Biochemist: A strand-rich surface mixing exposed aromatics with lysines and arginines asks a binder to cover greasy patches while satisfying polar neighbours. Our target is a single-stranded DNA-binding protein from Pedobacter, and our binder is a helical miniprotein.

Target sequence: MKNVINKVTLTGNAGTEVQIKNFTEKQKLARVSLAVNEYYKNIKGEPVKRTHWFQLVFWNEHADRALDTIKKGTRLTIEGRLQSLNYETKKGLKRQVTEIVVQTMQAINN

Starting binder: ESEEERFERLKKEAVEAAKKGITAIVSWVEDNLDELAELSEKNLKRLYAAILNVFGNNFASIIFDLDEEIREYKKELQ

Folding the sequences together gives this model.
């Protein structure tokens, strides 16, 4: 039911164009990678940048808005929920994927 | 078996596998790549829609992964 907290808020830049799949007029799915930069100093005091990549997923009307709003490089803030997918192929390869199902998105104009 | 009869059988099997879980639908796709590679683009989209109806708005990456696997298999047949 409810009372489980699964919420993430991230600001970053789109790393790809929107990948979209249309199945029916009402069933659409879009995927975009999001680059989130972390800036810190290492133990030697040197500035470093670390980029964290997240997979954003947009369903249905959210997919339409993503296609209209996001281009490679677009800066955006998203709110969504984490979803984990684990499975094994017949070849024995284990695949683990974490994706963010986006609920709100706002492009940050410069 | 007509093309529509084949599609309806494949759809029924895919839905039943998806109801068992993600590993089951992945395994089913891998077992049926020959027939899936022969589906038209229209019927492939219909198949994905049927699988999505089982999962709802969840596990988007599975659709992308299955589509990529079928597409790679088609390349191997060429």
């Amino acid at each position: 039911m409810k009372n489980v907290i699964n919420k993430v808020t991230l600001t970053g830049n789109a790393g790809t164009e929107v990948q979209i799949k249309n199945f029916t007029e009402k069933q659409k799915l879009a995927r975009v990678s999001l680059a989130v930069n972390e800036y810190y100093k290492n133990i030697k005091g040197e500035p470093v940048k670390r980029t964290h990549w997240f997979q954003l997923v947009f369903w249905n009307e959210h997919a339409d808005r993503a296609l209209d709003t996001i281009k490679k490089g677009t800066r955006l803030t998203i709110e969504g929920r984490l979803q984990s997918l684990n499975y094994e192929t017949k070849k024995g390869l284990k695949r683990q994927v974490t994706e963010i199902v986006v609920q709100t998105m706002q492009a940050i104009n410069n | 078996e007509s093309e529509e009869e084949r599609f309806e059988r494949l759809k029924k099997e895919a839905v039943e596998a998806a109801k068992k879980g993600i590993t089951a639908i992945v395994s089913w796709v891998e077992d049926n790549l020959d027939e899936l590679a022969e589906l038209s683009e229209k019927n492939l989209k219909r198949l994905y829609a049927a699988i999505l109806n089982v999962f709802g708005n969840n596990f988007a990456s599975i659709i992308f992964d299955l589509d990529e696997e079928i597409r790679e298999y088609k390349k191997e047949l060429q």

Structural biologist: Every structure, and every gain, loss or neutral effect we discuss, is computed rather than measured.

Biochemist: The first round is E30→L + A60→P. E30, in helix 2, touches target T89 and hydrogen-bonds to the K90 backbone. A60, in helix 4, rests on target L29, V57 and W59, with a backbone hydrogen bond to E99.

Structural biologist: This is predicted to bind worse. L30 keeps only T89, and P60 shifts to target L85. Proline has no amide hydrogen to donate, which may contribute.

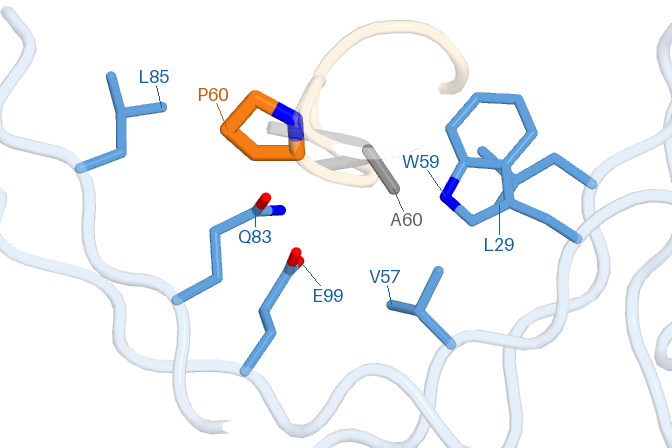
A60→P with target L29, V57, W59 and E99, showing the old side chain in gray, the new in orange and target residues in blue. Only one of the repeated predictions is pictured each time, with dashes for its possible hydrogen bonds; some don't hold up in repeat predictions, and the text doesn't count them.

Biochemist: What about S27→D + N57→Q? S27 grazes target K90, while loop residue N57 lies on target W59 and makes backbone hydrogen bonds to it and R81.

Structural biologist: A predicted gain, so this becomes the parent sequence. D27 contacts target T89 and takes over E30's bond to the K90 backbone; Q57 keeps the W59 packing and R81 bond. An acid plausibly suits that lysine's surroundings, though either substitution could be responsible.

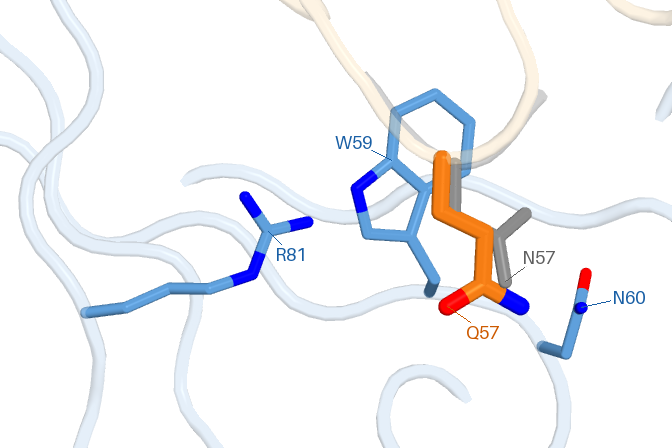
N57→Q with target W59, N60 and R81.

Biochemist: Next is E8→K + F59→N. E8, in helix 1, has no steady contact. Loop residue F59 packs against target Q83 and L85, its backbone bonding to Q83.

Structural biologist: The pair is predicted to be damaging. K8 stays clear, while N59 touches only L85. A small amide probably covers that leucine less well than a ring.

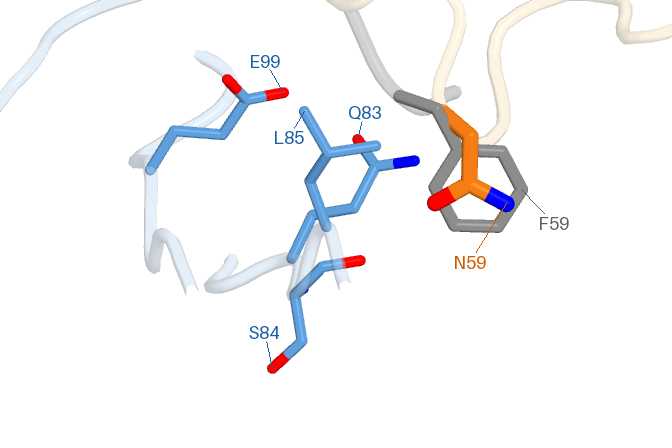
F59→N with target Q83 and L85.

Biochemist: And V26→F + E30→L? V26 sits against target Y87 and T89, and E30 against T89.

Structural biologist: They are predicted to diminish binding. F26 additionally reaches target L93, and L30 reaches K91, but binder F59 loses its Q83 packing and I62 leaves Y87. Bulk in helix 2 may unseat other parts.

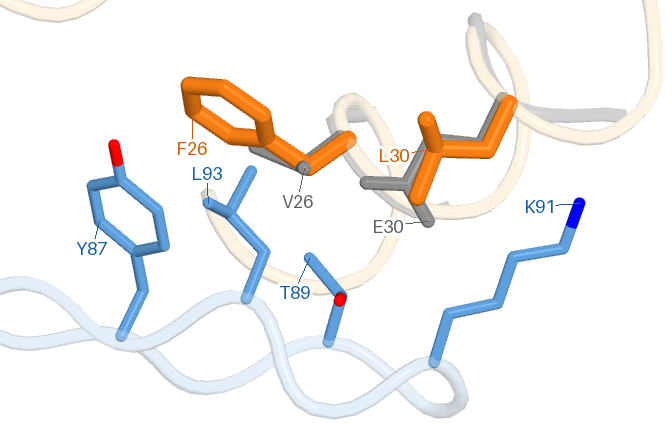
V26→F + E30→L with target Y87, T89, K91 and L93.

Biochemist: In the loop, consider Q57→Y + N58→K. Q57 contacts target W59 and R81; N58 hydrogen-bonds to R81 and Q83.

Structural biologist: A predicted loss. Y57 stays on W59, but K58 only brushes the target, and the pair's bonds to R81 and Q83 disappear. Lysine is probably a poor partner for arginine, since it repels it and cannot accept its hydrogen bonds.

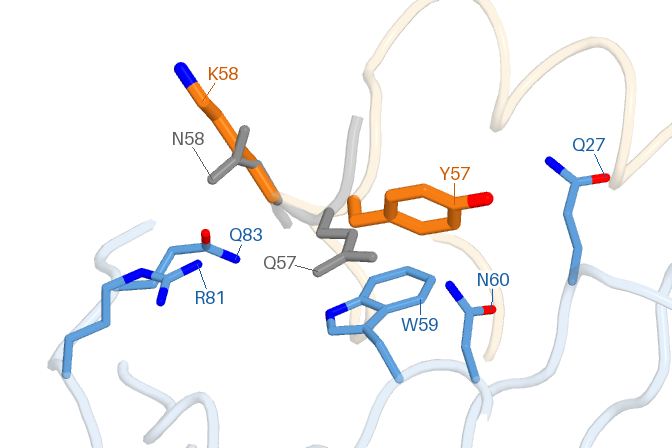
Q57→Y + N58→K with target W59, R81 and Q83.

Biochemist: Then A60→R + I63→L? A60 occupies the target's L29, V57 and W59 patch, and I63 touches target F23.

Structural biologist: That is predicted to be harmful. L63 retains F23. R60 reaches target F23 and Q27 but gives up L29, V57 and the E99 bond, suggesting that arginine is too long and polar for alanine's seat.

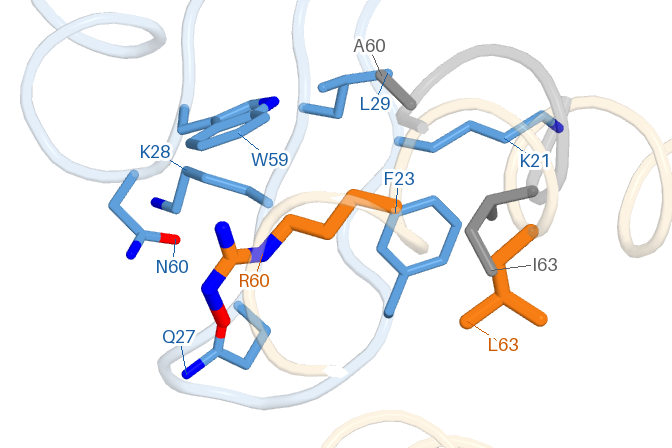
A60→R + I63→L with target F23, Q27, L29 and W59.

Biochemist: How does E30→Q + A60→T fare? E30 touches target T89, and A60 has that same seat.

Structural biologist: It is predicted to bind worse. Q30 keeps T89, but T60 moves to target L85, and binder N58 loses its side-chain hydrogen bonds. Even a small branch may disturb the adjoining loop.

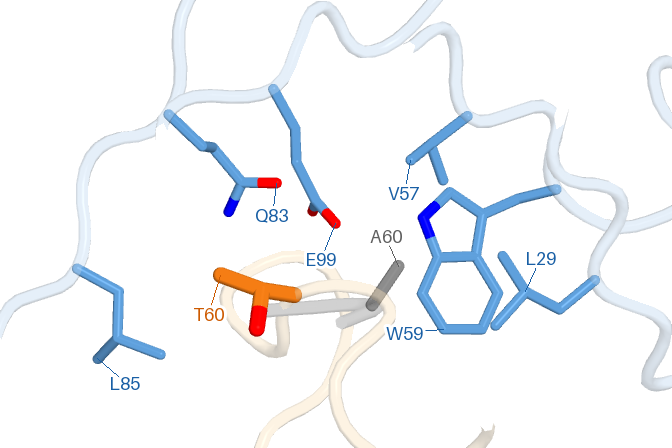
A60→T with target L29, V57, W59 and L85.

Biochemist: Take D31→E + L52→F. D31 forms a salt bridge with target K90, and L52, in helix 3, packs on target F23 and W59.

Structural biologist: A large predicted loss. E31 preserves the bridge and F52 adds target Q27, yet binder Q57 and N58 both lose their bonds to R81. The larger ring may push the loop out of position.

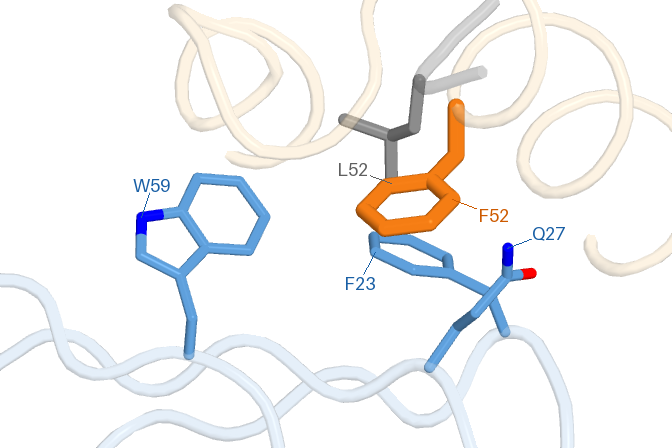
L52→F with target F23, Q27 and W59.

Biochemist: What of T23→V + G56→D? T23 skims target Y87 and E88, and loop residue G56 skims W59.

Structural biologist: This is predicted to bind far worse. V23 packs on Y87, D56 finds no steady partner, and binder D65 loses its Y87 hydrogen bond. The contacts hardly explain so large a drop; perhaps the loop needs glycine's flexibility.

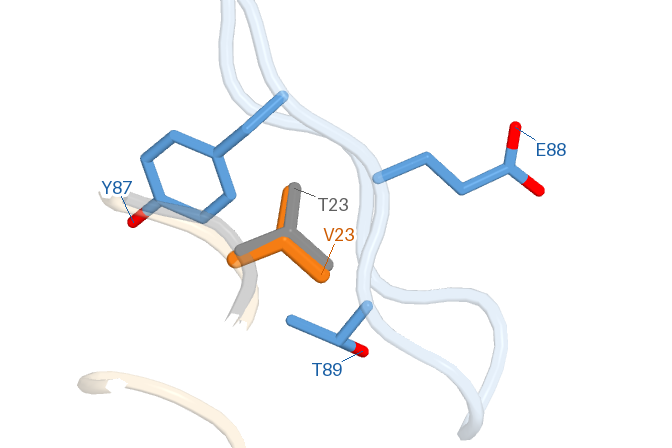
T23→V with target Y87, E88 and T89.

Biochemist: Now K45→L + L52→A, both in helix 3. K45 lightly touches target N22 and F23, while L52 spans F23 and W59.

Structural biologist: These are predicted to boost binding, and both join the parent sequence. L45 packs on F23, and A52 keeps W59. Binder A49 also meets F23, I63 gains target L29, and E68 forms a salt bridge with target R31. A greasier 45 and smaller 52 may let the helix settle closer.

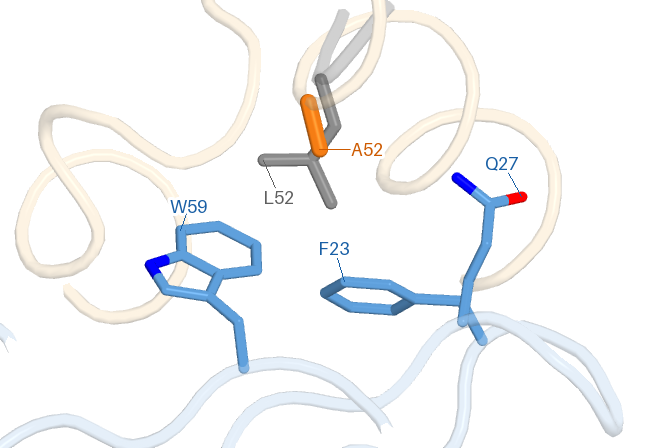
L52→A with target F23, Q27 and W59.

Biochemist: And N58→Y + R71→Q? N58 bonds to target R81 and Q83, while R71, in helix 4, sits near the like charge of target K21.

Structural biologist: They are predicted to be damaging. Q71 has no steady contact, and Y58 packs on Q83 without either hydrogen bond. Those lost bonds likely outweigh any relief from repulsion.

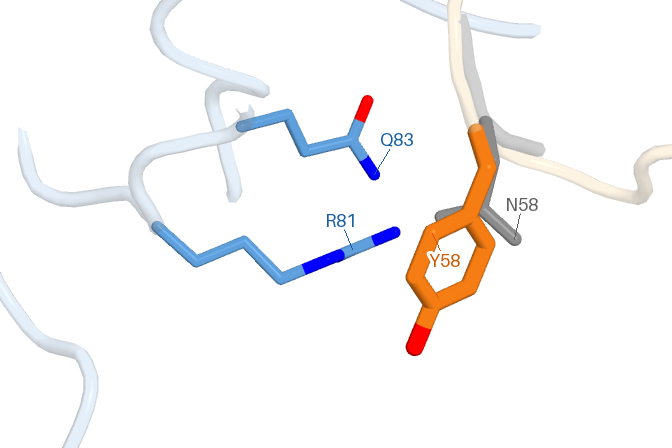
N58→Y with target R81 and Q83.

Biochemist: Next, L45→S + F59→L. L45 touches target F23; F59 contacts Q83 and L85.

Structural biologist: A predicted loss. S45 still touches F23 and bonds to the target's N22 backbone. L59 keeps L85 and the backbone bond but stops packing on Q83. Both smaller side chains probably bury less nonpolar surface.

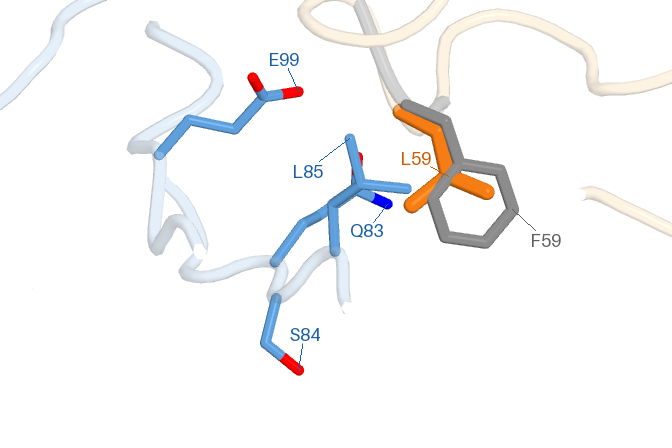
F59→L with target Q83 and L85.

Biochemist: What about L45→E + N53→T? L45 lies on target F23, and N53 hydrogen-bonds to target Q27.

Structural biologist: That is predicted to be very harmful. E45 trades F23 for a salt bridge with target K21, T53 scarcely reaches Q27, and binder N58 loses R81. An exposed ion pair may be poor compensation for these losses.

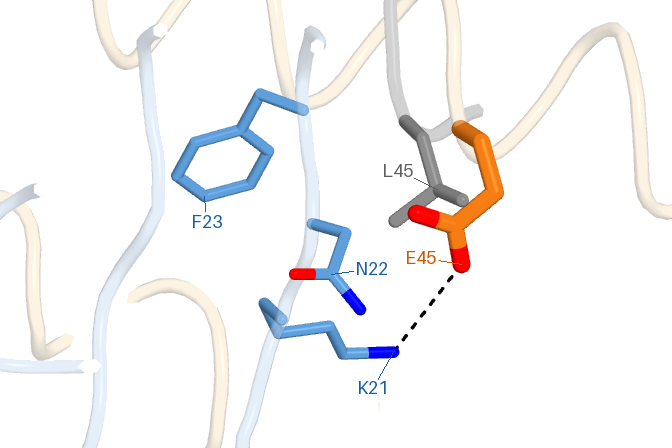
L45→E with target K21, N22 and F23.

Biochemist: In helix 4, take I63→M + F64→Q. I63 packs on target F23 and L29, and F64 on K21, L29 and R31.

Structural biologist: It is predicted to bind far worse, with no reliable placement of the binder, so the new contacts are unknown. Removing a ring from this nonpolar cluster is a plausible cause.

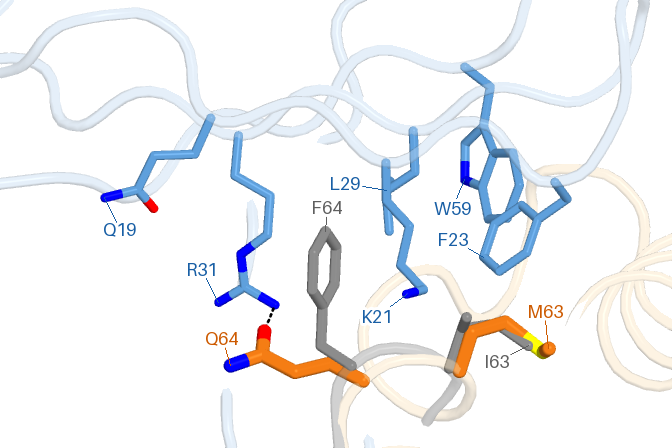
I63→M + F64→Q with target K21, F23, L29 and R31.

Biochemist: How about T23→Q + A49→L? T23 grazes target Y87 and E88, and A49 touches target F23.

Structural biologist: The pair is predicted to be advantageous and enters the parent sequence. Q23 packs on Y87 and bonds to the E88 backbone, while L49 covers target F23 and Q27, although binder N53 loses its Q27 bond. Both longer side chains seem to fill gaps; their separate shares are unknown.

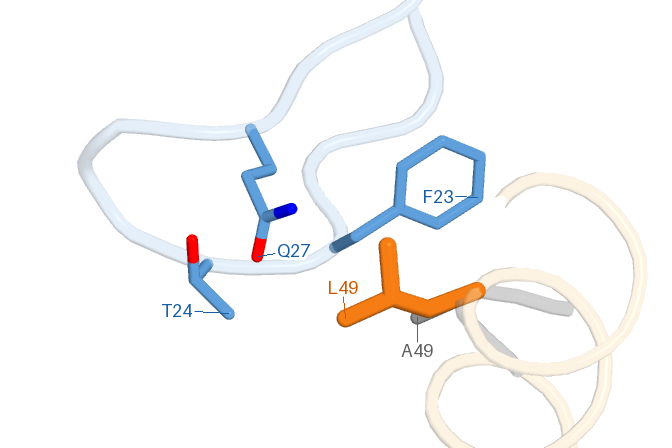
A49→L with target F23, T24 and Q27.

Biochemist: Then F59→N + A60→P? F59 rests on target L85 with its backbone bonded to Q83. A60 sits on L29, V57 and W59, bonded to E99.

Structural biologist: Together they are predicted to diminish binding. N59 keeps both contacts, and this time P60 stays seated, also touching target E99 and V101. The missing E99 backbone bond and the lost aromatic ring are likely costs.

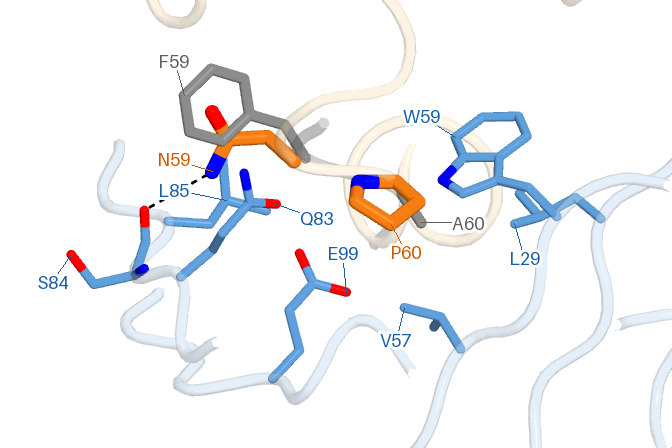
F59→N + A60→P with target W59, Q83, L85 and E99.

Biochemist: And I62→M + F64→H? I62 packs on target Y87, and F64 on K21, L29 and R31.

Structural biologist: A large predicted loss. M62 merely brushes target L85. H64 packs on and hydrogen-bonds to R31 but leaves K21 and L29, and binder I63 loses L29 too. A polar ring appears unable to sustain the cluster, though losing Y87 may also matter.

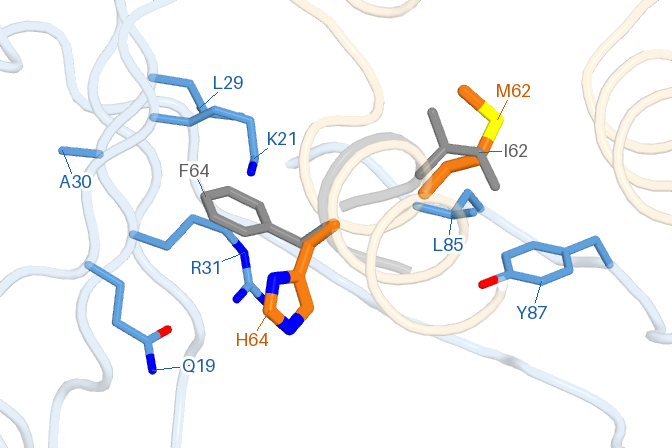
I62→M + F64→H with target L29, R31, L85 and Y87.

Biochemist: Consider D65→W + R71→A. D65 packs on and hydrogen-bonds to target Y87, with a salt bridge to R95. R71 lies near target K21.

Structural biologist: This is predicted to be tolerated, with about the same binding, so the parent sequence stays. W65 keeps only the Y87 packing, and A71 has no steady contact. Aromatic contact or reduced repulsion may offset the lost polar bonds.

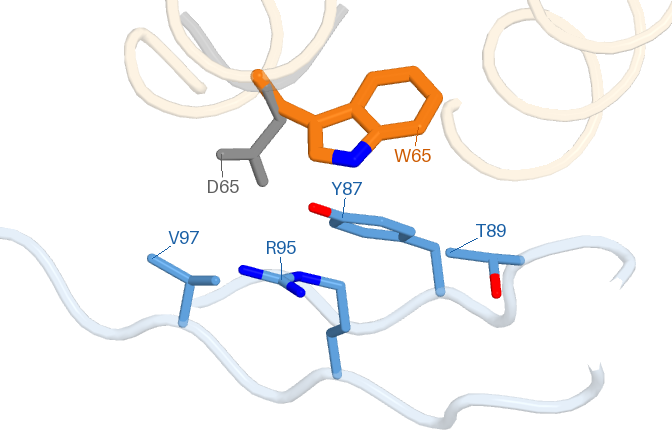
D65→W with target Y87 and R95.

Biochemist: Which design comes out best overall?

Structural biologist: The one carrying T23→Q + S27→D + K45→L + A49→L + L52→A + N57→Q. It is predicted to bind far better than the start, with a confidently modelled interface.

Final binder: ESEEERFERLKKEAVEAAKKGIQAIVDWVEDNLDELAELSEKNLLRLYLAIANVFGQNFASIIFDLDEEIREYKKELQ

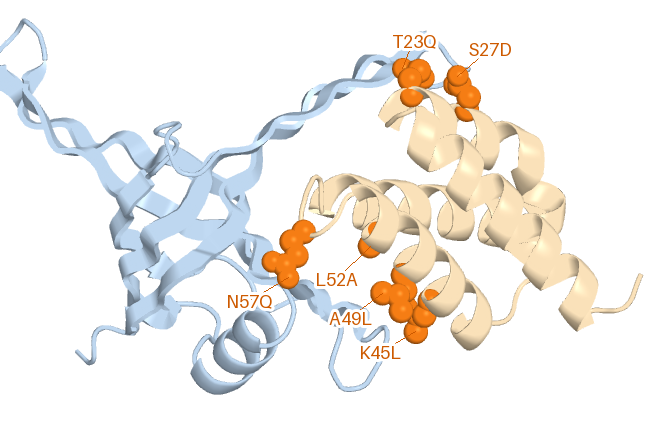
The whole final complex, with the target pale blue, the binder pale orange and side chains that differ from the start as orange spheres.

Biochemist: So what does this target want?

Structural biologist: With the caution that every substitution comes paired, the predictions favor nonpolar coverage around a precisely placed loop. Binder L45, Y48, L49 and I63 surround target F23, while small A52 and A60 sit against W59. F59 covers target L85, and F64 spans K21, L29 and R31.

In the loop, they favor keeping G56, along with Q57 and N58 for hydrogen bonds to target R81 and Q83. Binder A60 and S61 bond to target E99. Binder I22, Q23, V26 and I62 gather around target Y87, and acidic E30 and D31 meet K90, while 65 and 71 appear more forgiving.

They disfavor polar replacements at binder 45, 59 and 64, a ring at 52, lysine or tyrosine at 58, and proline, branching or length at 60.